Mutating a helical minibinder against CutA

A phenylalanine on a helix near the C-terminus of the target offers a broad aromatic face in a site otherwise lined with leucines, lysines and small polar side chains. The target is the divalent-cation tolerance protein CutA from a Bacteroidales bacterium, possibly just one domain of it, and the binder is an 86-residue miniprotein. All structures and outcomes here are computed predictions of the interface, and none has been measured.

Target sequence: MILAYIISNSAEEAENIATELIEKKLVFSVNIIPDIKSMRRDGDKIVKLKRTIVLAKTKSLLYKEIEAEVKRVQTTGTAIVFSMPLTQLSQDLFDSIQLNTLKA

Starting binder: QTLQEVLQRFNESQIRILSLAKHNSGVSREKLKAMASALLKETVTAVRDALTAEGSSPEEIAFQVRMIRSEEEELEEMVEEALAAQ

Folding the sequences together gives this model.
């Protein structure tokens, strides 16, 4: 079981990504965190951007399909996708993820 | 090895095994099943060791092992489905 971490350039793009992932049963549930301050290196300078995060609960076996779908849906080519393991979770959350995601 | 490191390796290894089944890799059904079975055995051992080192109860360890077995069963189903699609 994983938390998929998706960083998008806008709340609208993030909502479109989240909607597609849920509709295709690639993820069980998402949380969208808008208006985050993102900072990164750009050469010798620090760039500050407003970003939106999508946090999705799913199984690890769907990660590659999630990555592919984010790349398909993104409008700017700059969306970032990675995942972290869910080290502890309730039985109810575990069962909900398995019930509501593809068995493919 | 921490529980997080163990689960990260488990997740990565599951993805690799499924990729071999989905792509025309020449790896037999029997070998893919043996790889998945070996991954399960290694992961259960590593999970028990990590949780024991953290002072987890036998009940907590049994719960985590049950979840790992359930995820492994799904990997085996997805491998079979990927091979049948070829």
């Amino acid at each position: 079981m994983i938390l998929a971490y998706i960083i998008s350039n806008s709340a609208e793009e993030a909502e479109n990504i989240a909607t597609e992932l849920i509709e295709k049963k690639l993820v069980f549930s998402v949380n969208i965190i808008p208006d985050i301050k993102s900072m990164r290196r750009d050469g010798d300078k620090i760039v500050k951007l407003k970003r939106t995060i999508v946090l999705a609960k799913t199984k690890s076996l769907l990660y590659k399909e999630i990555e592919a779908e984010v790349k398909r849906v993104q409008t700017t080519g700059t969306a970032i996708v990675f995942s972290m393991p869910l080290t502890q979770l309730s039985q109810d959350l575990f069962d909900s993820i398995q019930l509501n995601t593809l068995k493919a | 090895q921490t529980l997080q490191e163990v689960l990260q390796r488990f997740n990565e290894s599951q993805i690799r095994i499924l990729s071999l089944a989905k792509h025309n890799s020449g790896v037999s059904r029997e070998k893919l099943k043996a790889m998945a079975s070996a991954l399960l055995k290694e992961t259960v051992t590593a999970v028990r060791d990590a949780l024991t080192a953290e002072g987890s109860s036998p009940e907590e360890i049994a719960f985590q092992v049950r979840m790992i077995r359930s995820e492994e069963e799904e990997l085996e189903e997805m491998v079979e489905e990927a091979l049948a699609a070829q």

The binder meets the target with helices 1 and 3. Each mutant is built on and compared with the template, meaning the best design so far, which at first is the starting binder.

Mutant 1. Binder Met67 to Phe. The methionine, in helix 3, packs against target Leu89 and Phe94. The mutation is predicted to weaken affinity for the target, and the template stays. The mutant has no reliable pose from which to read contacts. A flexible methionine can mould itself to this hydrophobic patch, whereas a rigid, wider ring probably cannot.

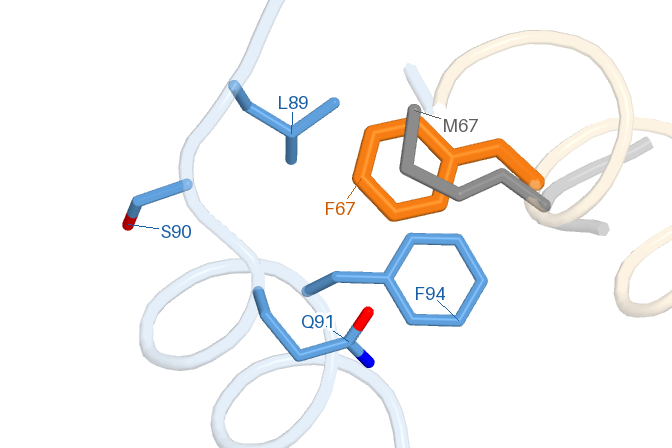
Met67 to Phe near target Leu89, Ser90, Gln91 and Phe94, with the old side chain gray, the new one orange and target residues blue. Here and below, any dashes link polar atoms that lie close in one sampled model; the text follows the consensus of the predictions, so the two can differ.

Mutant 2. Binder Leu3 to Phe and Glu81 to Arg. Leu3, in helix 1, rests on target Thr87, while Glu81, in helix 3, only grazes target Lys103 and Ala104. With both mutations introduced, the modelled complex is about as tight as before, so neither is kept. Phe3 still rests on Thr87, Arg81 packs against Lys103 and Ala104, and binder Glu74 adds packing on target Gln98. The extra contact brings no net gain, and the pair cannot show whether both mutations are neutral or one offsets the other.

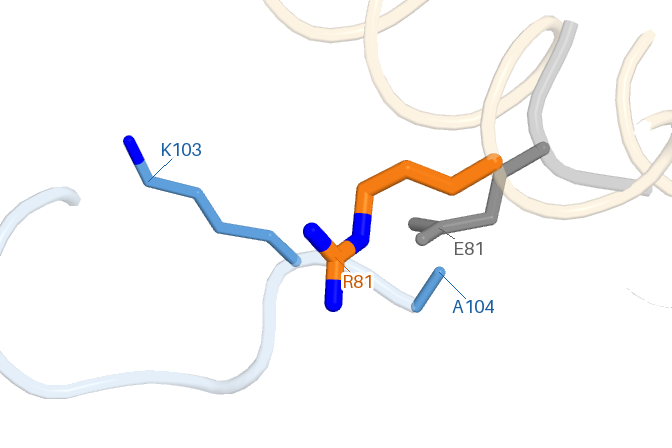
Glu81 to Arg beside target Lys103 and Ala104.

Mutant 3. Binder Glu74 to Leu. This helix 3 glutamate lies against target Lys59, forms a salt bridge with it and hydrogen-bonds to target Gln98. The predicted effect on binding is negative, and the mutation is dropped. The model cannot place the mutant with confidence. Leucine can offer packing but neither charge nor hydrogen bonds, so the loss of the polar contacts is the likely cost.

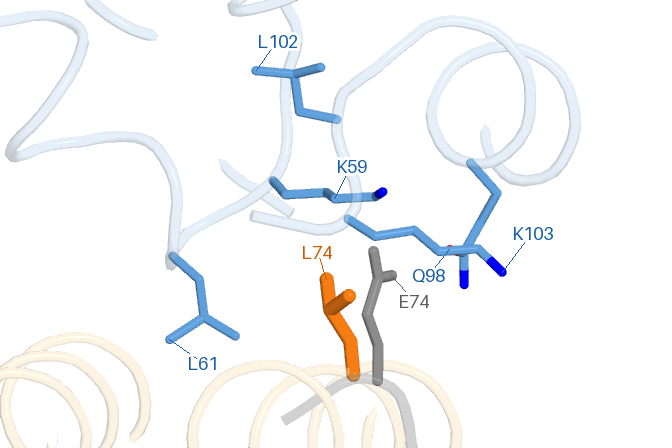
Glu74 to Leu among target Lys59, Leu61, Gln98, Leu102 and Lys103.

Mutant 4. Binder Arg66 to His. The arginine sits in helix 3 and has no lasting contact with the target. The computed verdict is essentially no effect, and the template is unchanged. That would suit a position outside the working interface, but the mutant's pose is uncertain, so this is only weak evidence that histidine is tolerated.

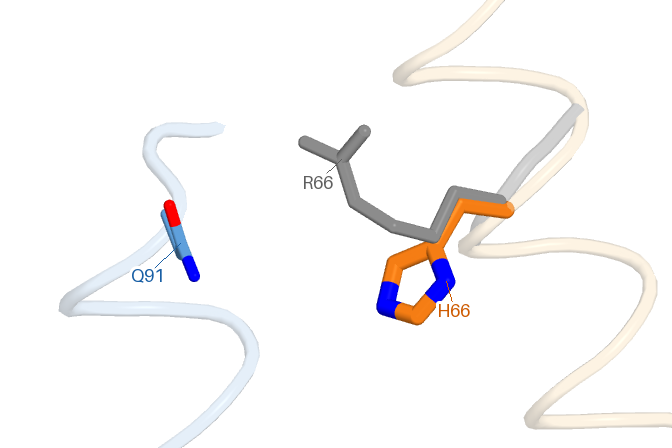
Arg66 to His, shown with target Gln91.

Mutant 5. Binder Phe63 to Leu and Glu74 to Asn, both in helix 3. Phe63 packs against target Gln91, and Glu74 pairs with target Lys59 and Gln98. Relative to the template, the mutations weaken the predicted association, and both are discarded. No dependable pose emerges. Asparagine can hydrogen-bond but is shorter than glutamate and uncharged, so a lost salt bridge would fit both this result and mutant 3. The share due to Leu63 is unknown.

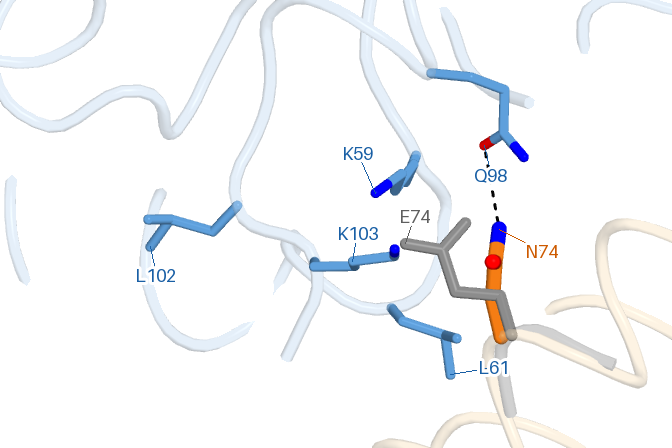
Glu74 to Asn with target Lys59, Leu61, Gln98, Leu102 and Lys103 around it.

Mutant 6. Binder Glu74 to Tyr. The residue replaced is again the partner of target Lys59 and Gln98. This mutation lowers the predicted affinity, and Glu74 stays. The binding geometry is unresolved. Aliphatic, amide and aromatic replacements all lack the negative charge, which suggests that the carboxylate facing Lys59 is what matters.

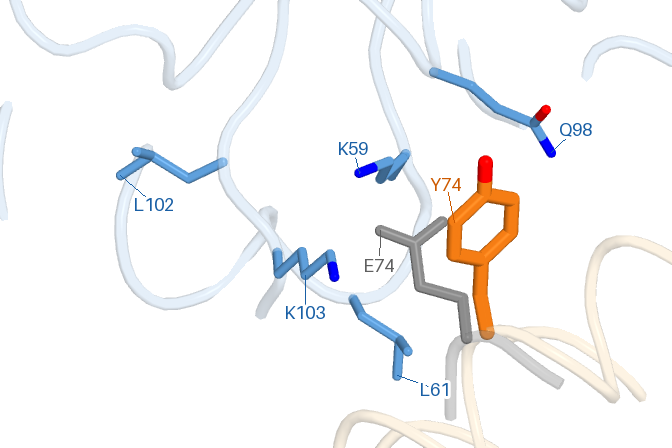
Tyrosine in place of Glu74, near target Lys59, Leu61, Gln98, Leu102 and Lys103.

Mutant 7. Binder Gln4 to Val. The glutamine, near the start of helix 1, packs against target Thr87. With valine introduced, the computed complex is much the same in strength, and the mutation is not kept. Val4 only brushes target Pro85 and Thr87, while binder Gln8 gains packing on Pro85. Valine is probably too short to make much use of this surface.

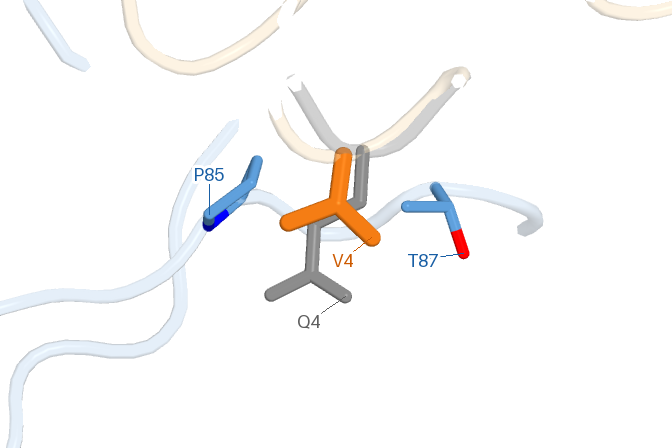
Gln4 to Val beside target Pro85 and Thr87.

Mutant 8. Binder Gln14 to Tyr and Leu18 to Ile, a turn apart in helix 1. Gln14 hydrogen-bonds to target Ser60, and Leu18 packs against target Leu61. The modelled effect on binding is negative, and the template stands. The mutant does not settle into a trustworthy pose. A bulky tyrosine may lose the hydrogen bond, and β-branched isoleucine may fit Leu61 and the helix less well, but the two effects cannot be separated.

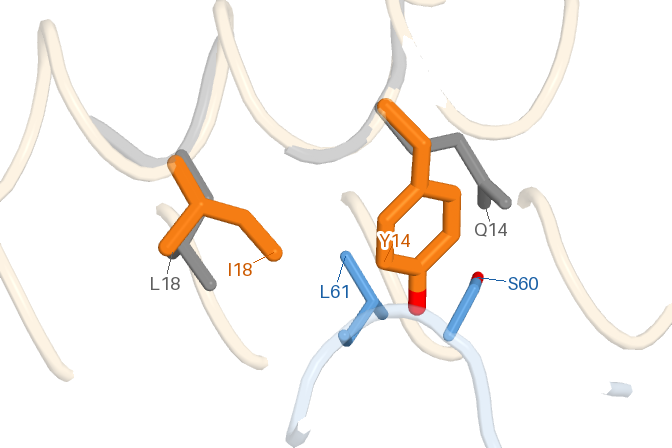
Gln14 to Tyr and Leu18 to Ile near target Ser60 and Leu61, with the mutant laid onto the template's pose.

Mutant 9. Binder Glu81 to Arg, this time alone. The glutamate makes only glancing contact with target Lys103 and Ala104. The prediction is favorable, and this mutant becomes the template. Arg81 packs against Ala104, and binder Gln14 gains packing on target Leu61. Ala104 ends the modelled chain, so a long, positive side chain may suit its terminal carboxylate, although no salt bridge is seen. The neutral result of mutant 2 hints that Phe3 cancels the benefit, though the contacts do not show how.

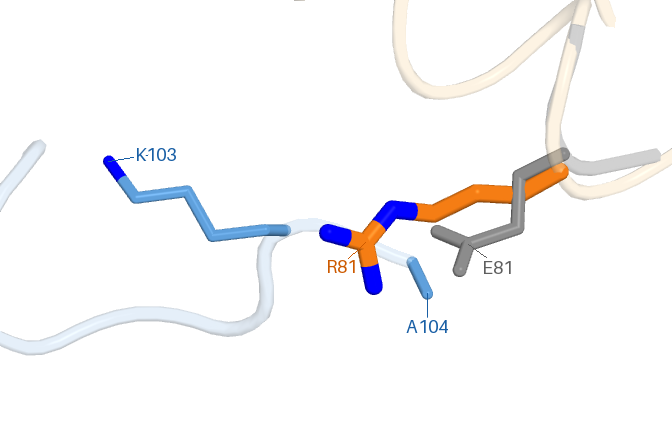
Glu81 to Arg next to target Lys103 and Ala104.

Mutant 10. Binder Ile15 to Val. The isoleucine, in helix 1, packs against target Ser60 and Lys64. Relative to the template, the mutation hardly alters the predicted association, so Ile15 stays. Valine keeps the contact with Lys64 and loses the one with Ser60. The extra carbon of isoleucine apparently contributes little.

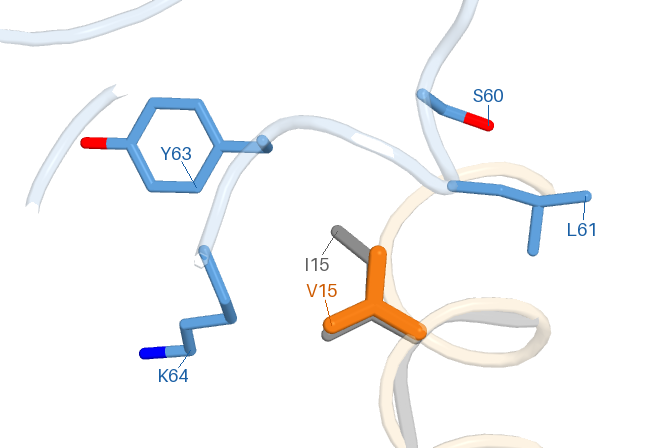
Ile15 to Val facing target Ser60, Leu61, Tyr63 and Lys64.

Mutant 11. Binder Gln8 to Leu and Lys22 to Gln, both in helix 1. Gln8 just reaches target Pro85, and Lys22 forms a salt bridge with target Glu65. The pair weakens the expected affinity and is set aside. The mutant's placement is too uncertain to give contacts. Neutral glutamine cannot keep the salt bridge, which is a plausible cause, but Leu8 may also contribute.

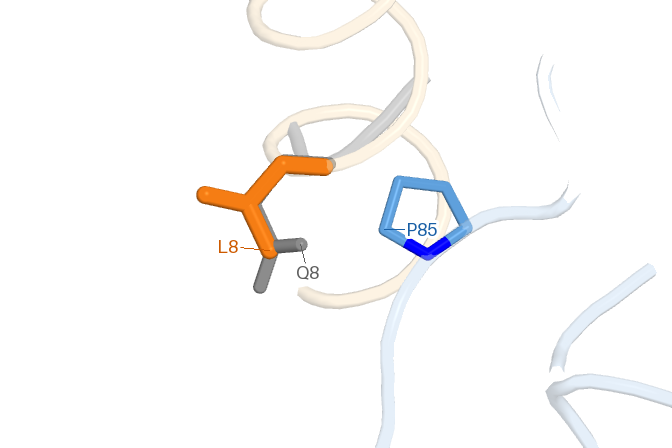
Gln8 to Leu beside target Pro85.

Mutant 12. Binder Lys22 to Glu. Here only the salt-bridge partner of target Glu65 changes. When glutamate is introduced, the predicted complex is far weaker, and Lys22 stays. No credible pose is found. The mutation presumably turns an attraction into a repulsion between carboxylates, which fits the milder loss in mutant 11, where the charge is merely removed.

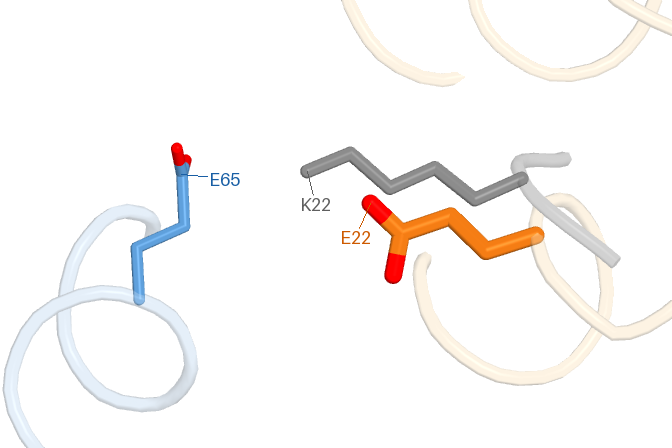
Lys22 to Glu opposite target Glu65.

Mutant 13. Binder Phe63 to Gln. The phenylalanine ring, in helix 3, lies against target Gln91. The computed effect on binding is positive, and Gln63 joins Arg81 in the template. The new amide hydrogen-bonds to Gln91, and binder Met67 now packs against Gln91 as well. A polar partner seems to suit this target glutamine better than a ring does, and the slimmer side chain may leave room for the methionine.

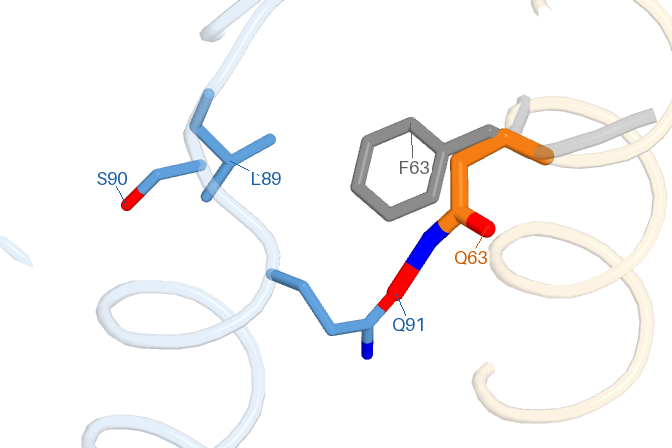
Phe63 to Gln near target Leu89, Ser90 and Gln91.

Mutant 14. Binder Gln4 to Phe and Ser19 to Glu, both in helix 1. Gln4 packs against target Thr87, while Ser19 has no consistent target contact. The modelled outcome is favorable, and both mutations enter the template. Phe4 spreads across target Met84, Pro85 and Thr87, a largely nonpolar stretch that valine only brushes. Glu19 packs against target Lys64, where its charge is complementary, though no salt bridge appears. Either mutation, or both, could account for the gain.

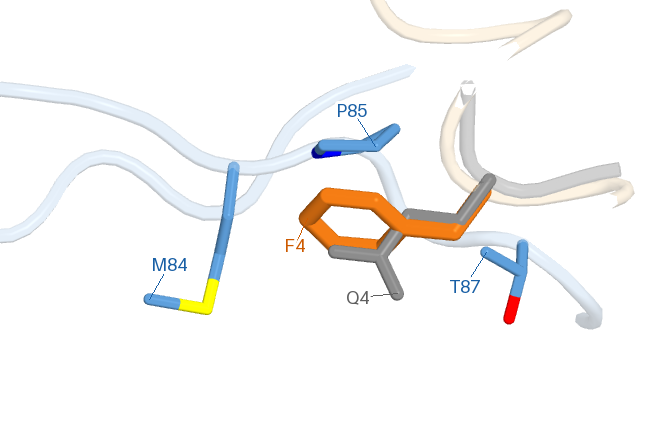
Gln4 to Phe alongside target Met84, Pro85 and Thr87.

Mutant 15. Binder Leu3 to Gln and Glu71 to Arg. Leu3, in helix 1, rests on target Thr87. Glu71, in helix 3, hydrogen-bonds to the backbone of target Met1 and packs against target Phe94. Relative to the template, the mutations greatly weaken the predicted association, and neither is kept. The model gives no firm pose. Arginine cannot accept a hydrogen bond as glutamate does and may be repelled by the target's N-terminus, while Gln3 gives up a hydrophobic contact. Neither can be blamed alone.

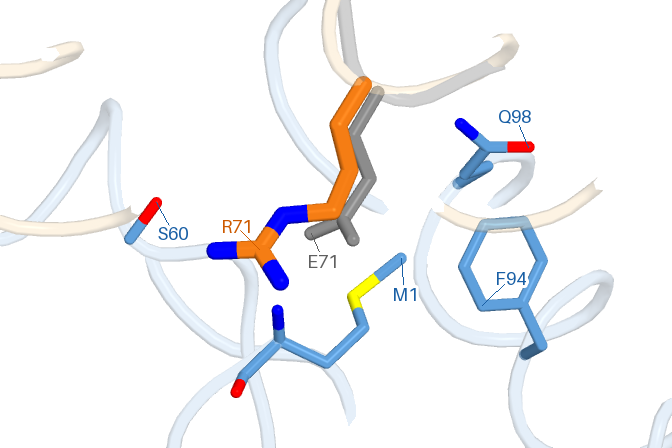
Glu71 to Arg near target Met1, Ser60, Phe94 and Gln98, with the mutant laid onto the template's pose.

Mutant 16. Binder Met78 to Ala. In the template, this helix 3 methionine packs against target Leu61, Lys103 and Ala104. The mutation improves the predicted affinity and is carried forward. Ala78 touches only Ala104, but its neighbors gain contacts: binder Glu74 packs against Leu61 and hydrogen-bonds to the Ala104 backbone, and binder Arg81 packs against Lys103. Binder Asn11 loses its hydrogen bond to target Ser60. Removing bulk probably lets the target's tail settle more closely against helix 3.

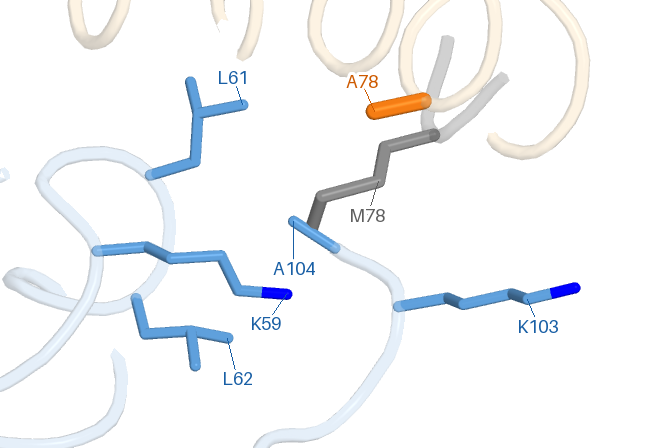
Met78 to Ala among target Lys59, Leu61, Leu62, Lys103 and Ala104.

The best design overall is mutant 16, which carries Gln4 to Phe, Ser19 to Glu, Phe63 to Gln, Met78 to Ala and Glu81 to Arg. It is predicted to bind far better than the starting binder, with a confidently modelled interface.

Final binder: QTLFEVLQRFNESQIRILELAKHNSGVSREKLKAMASALLKETVTAVRDALTAEGSSPEEIAQQVRMIRSEEEELEEAVERALAAQ

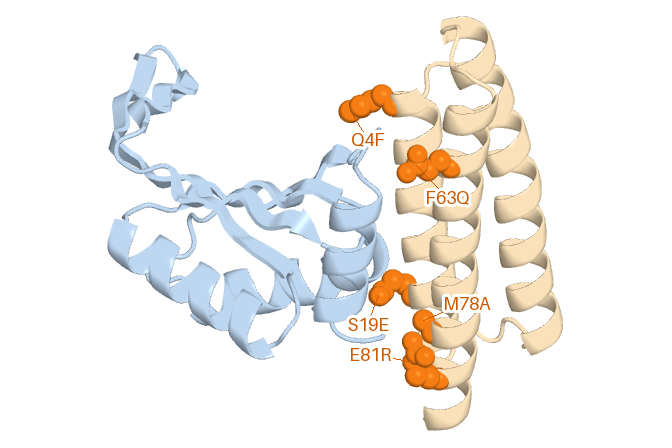
The whole final complex, with the target pale blue, the binder pale orange and the side chains that differ from the start as orange spheres.

On helix 3, the predictions favor a glutamate at binder position 74 for target Lys59 and a flexible methionine at 67 against target Leu89, Gln91 and Phe94. Binder Ser70 and Glu71 also lie on Phe94 and hydrogen-bond to target Gln98 and the Met1 backbone, respectively. Toward the target's tail, they favor a small residue at 78 and arginine at 81. Glutamine is preferred to phenylalanine at 63, although its hydrogen bond is absent from the final model, where binder Gln64 bonds to the target Thr87 backbone.

On helix 1, the predictions favor a positive charge at binder position 22 for target Glu65, and Phe4 and Glu19 as a pair, facing target Pro85 and Lys64. Binder Leu3 and Leu7 cover target Thr87, Gln14 hydrogen-bonds to target Ser60, and Leu18 joins Leu75 from helix 3 on target Leu61. Position 15 accepts isoleucine or valine. The predictions argue against an uncharged residue at 74, an acid at 22 and phenylalanine at 67, and, on the evidence of double mutants only, against disturbing Leu3 with Glu71 or Gln14 with Leu18.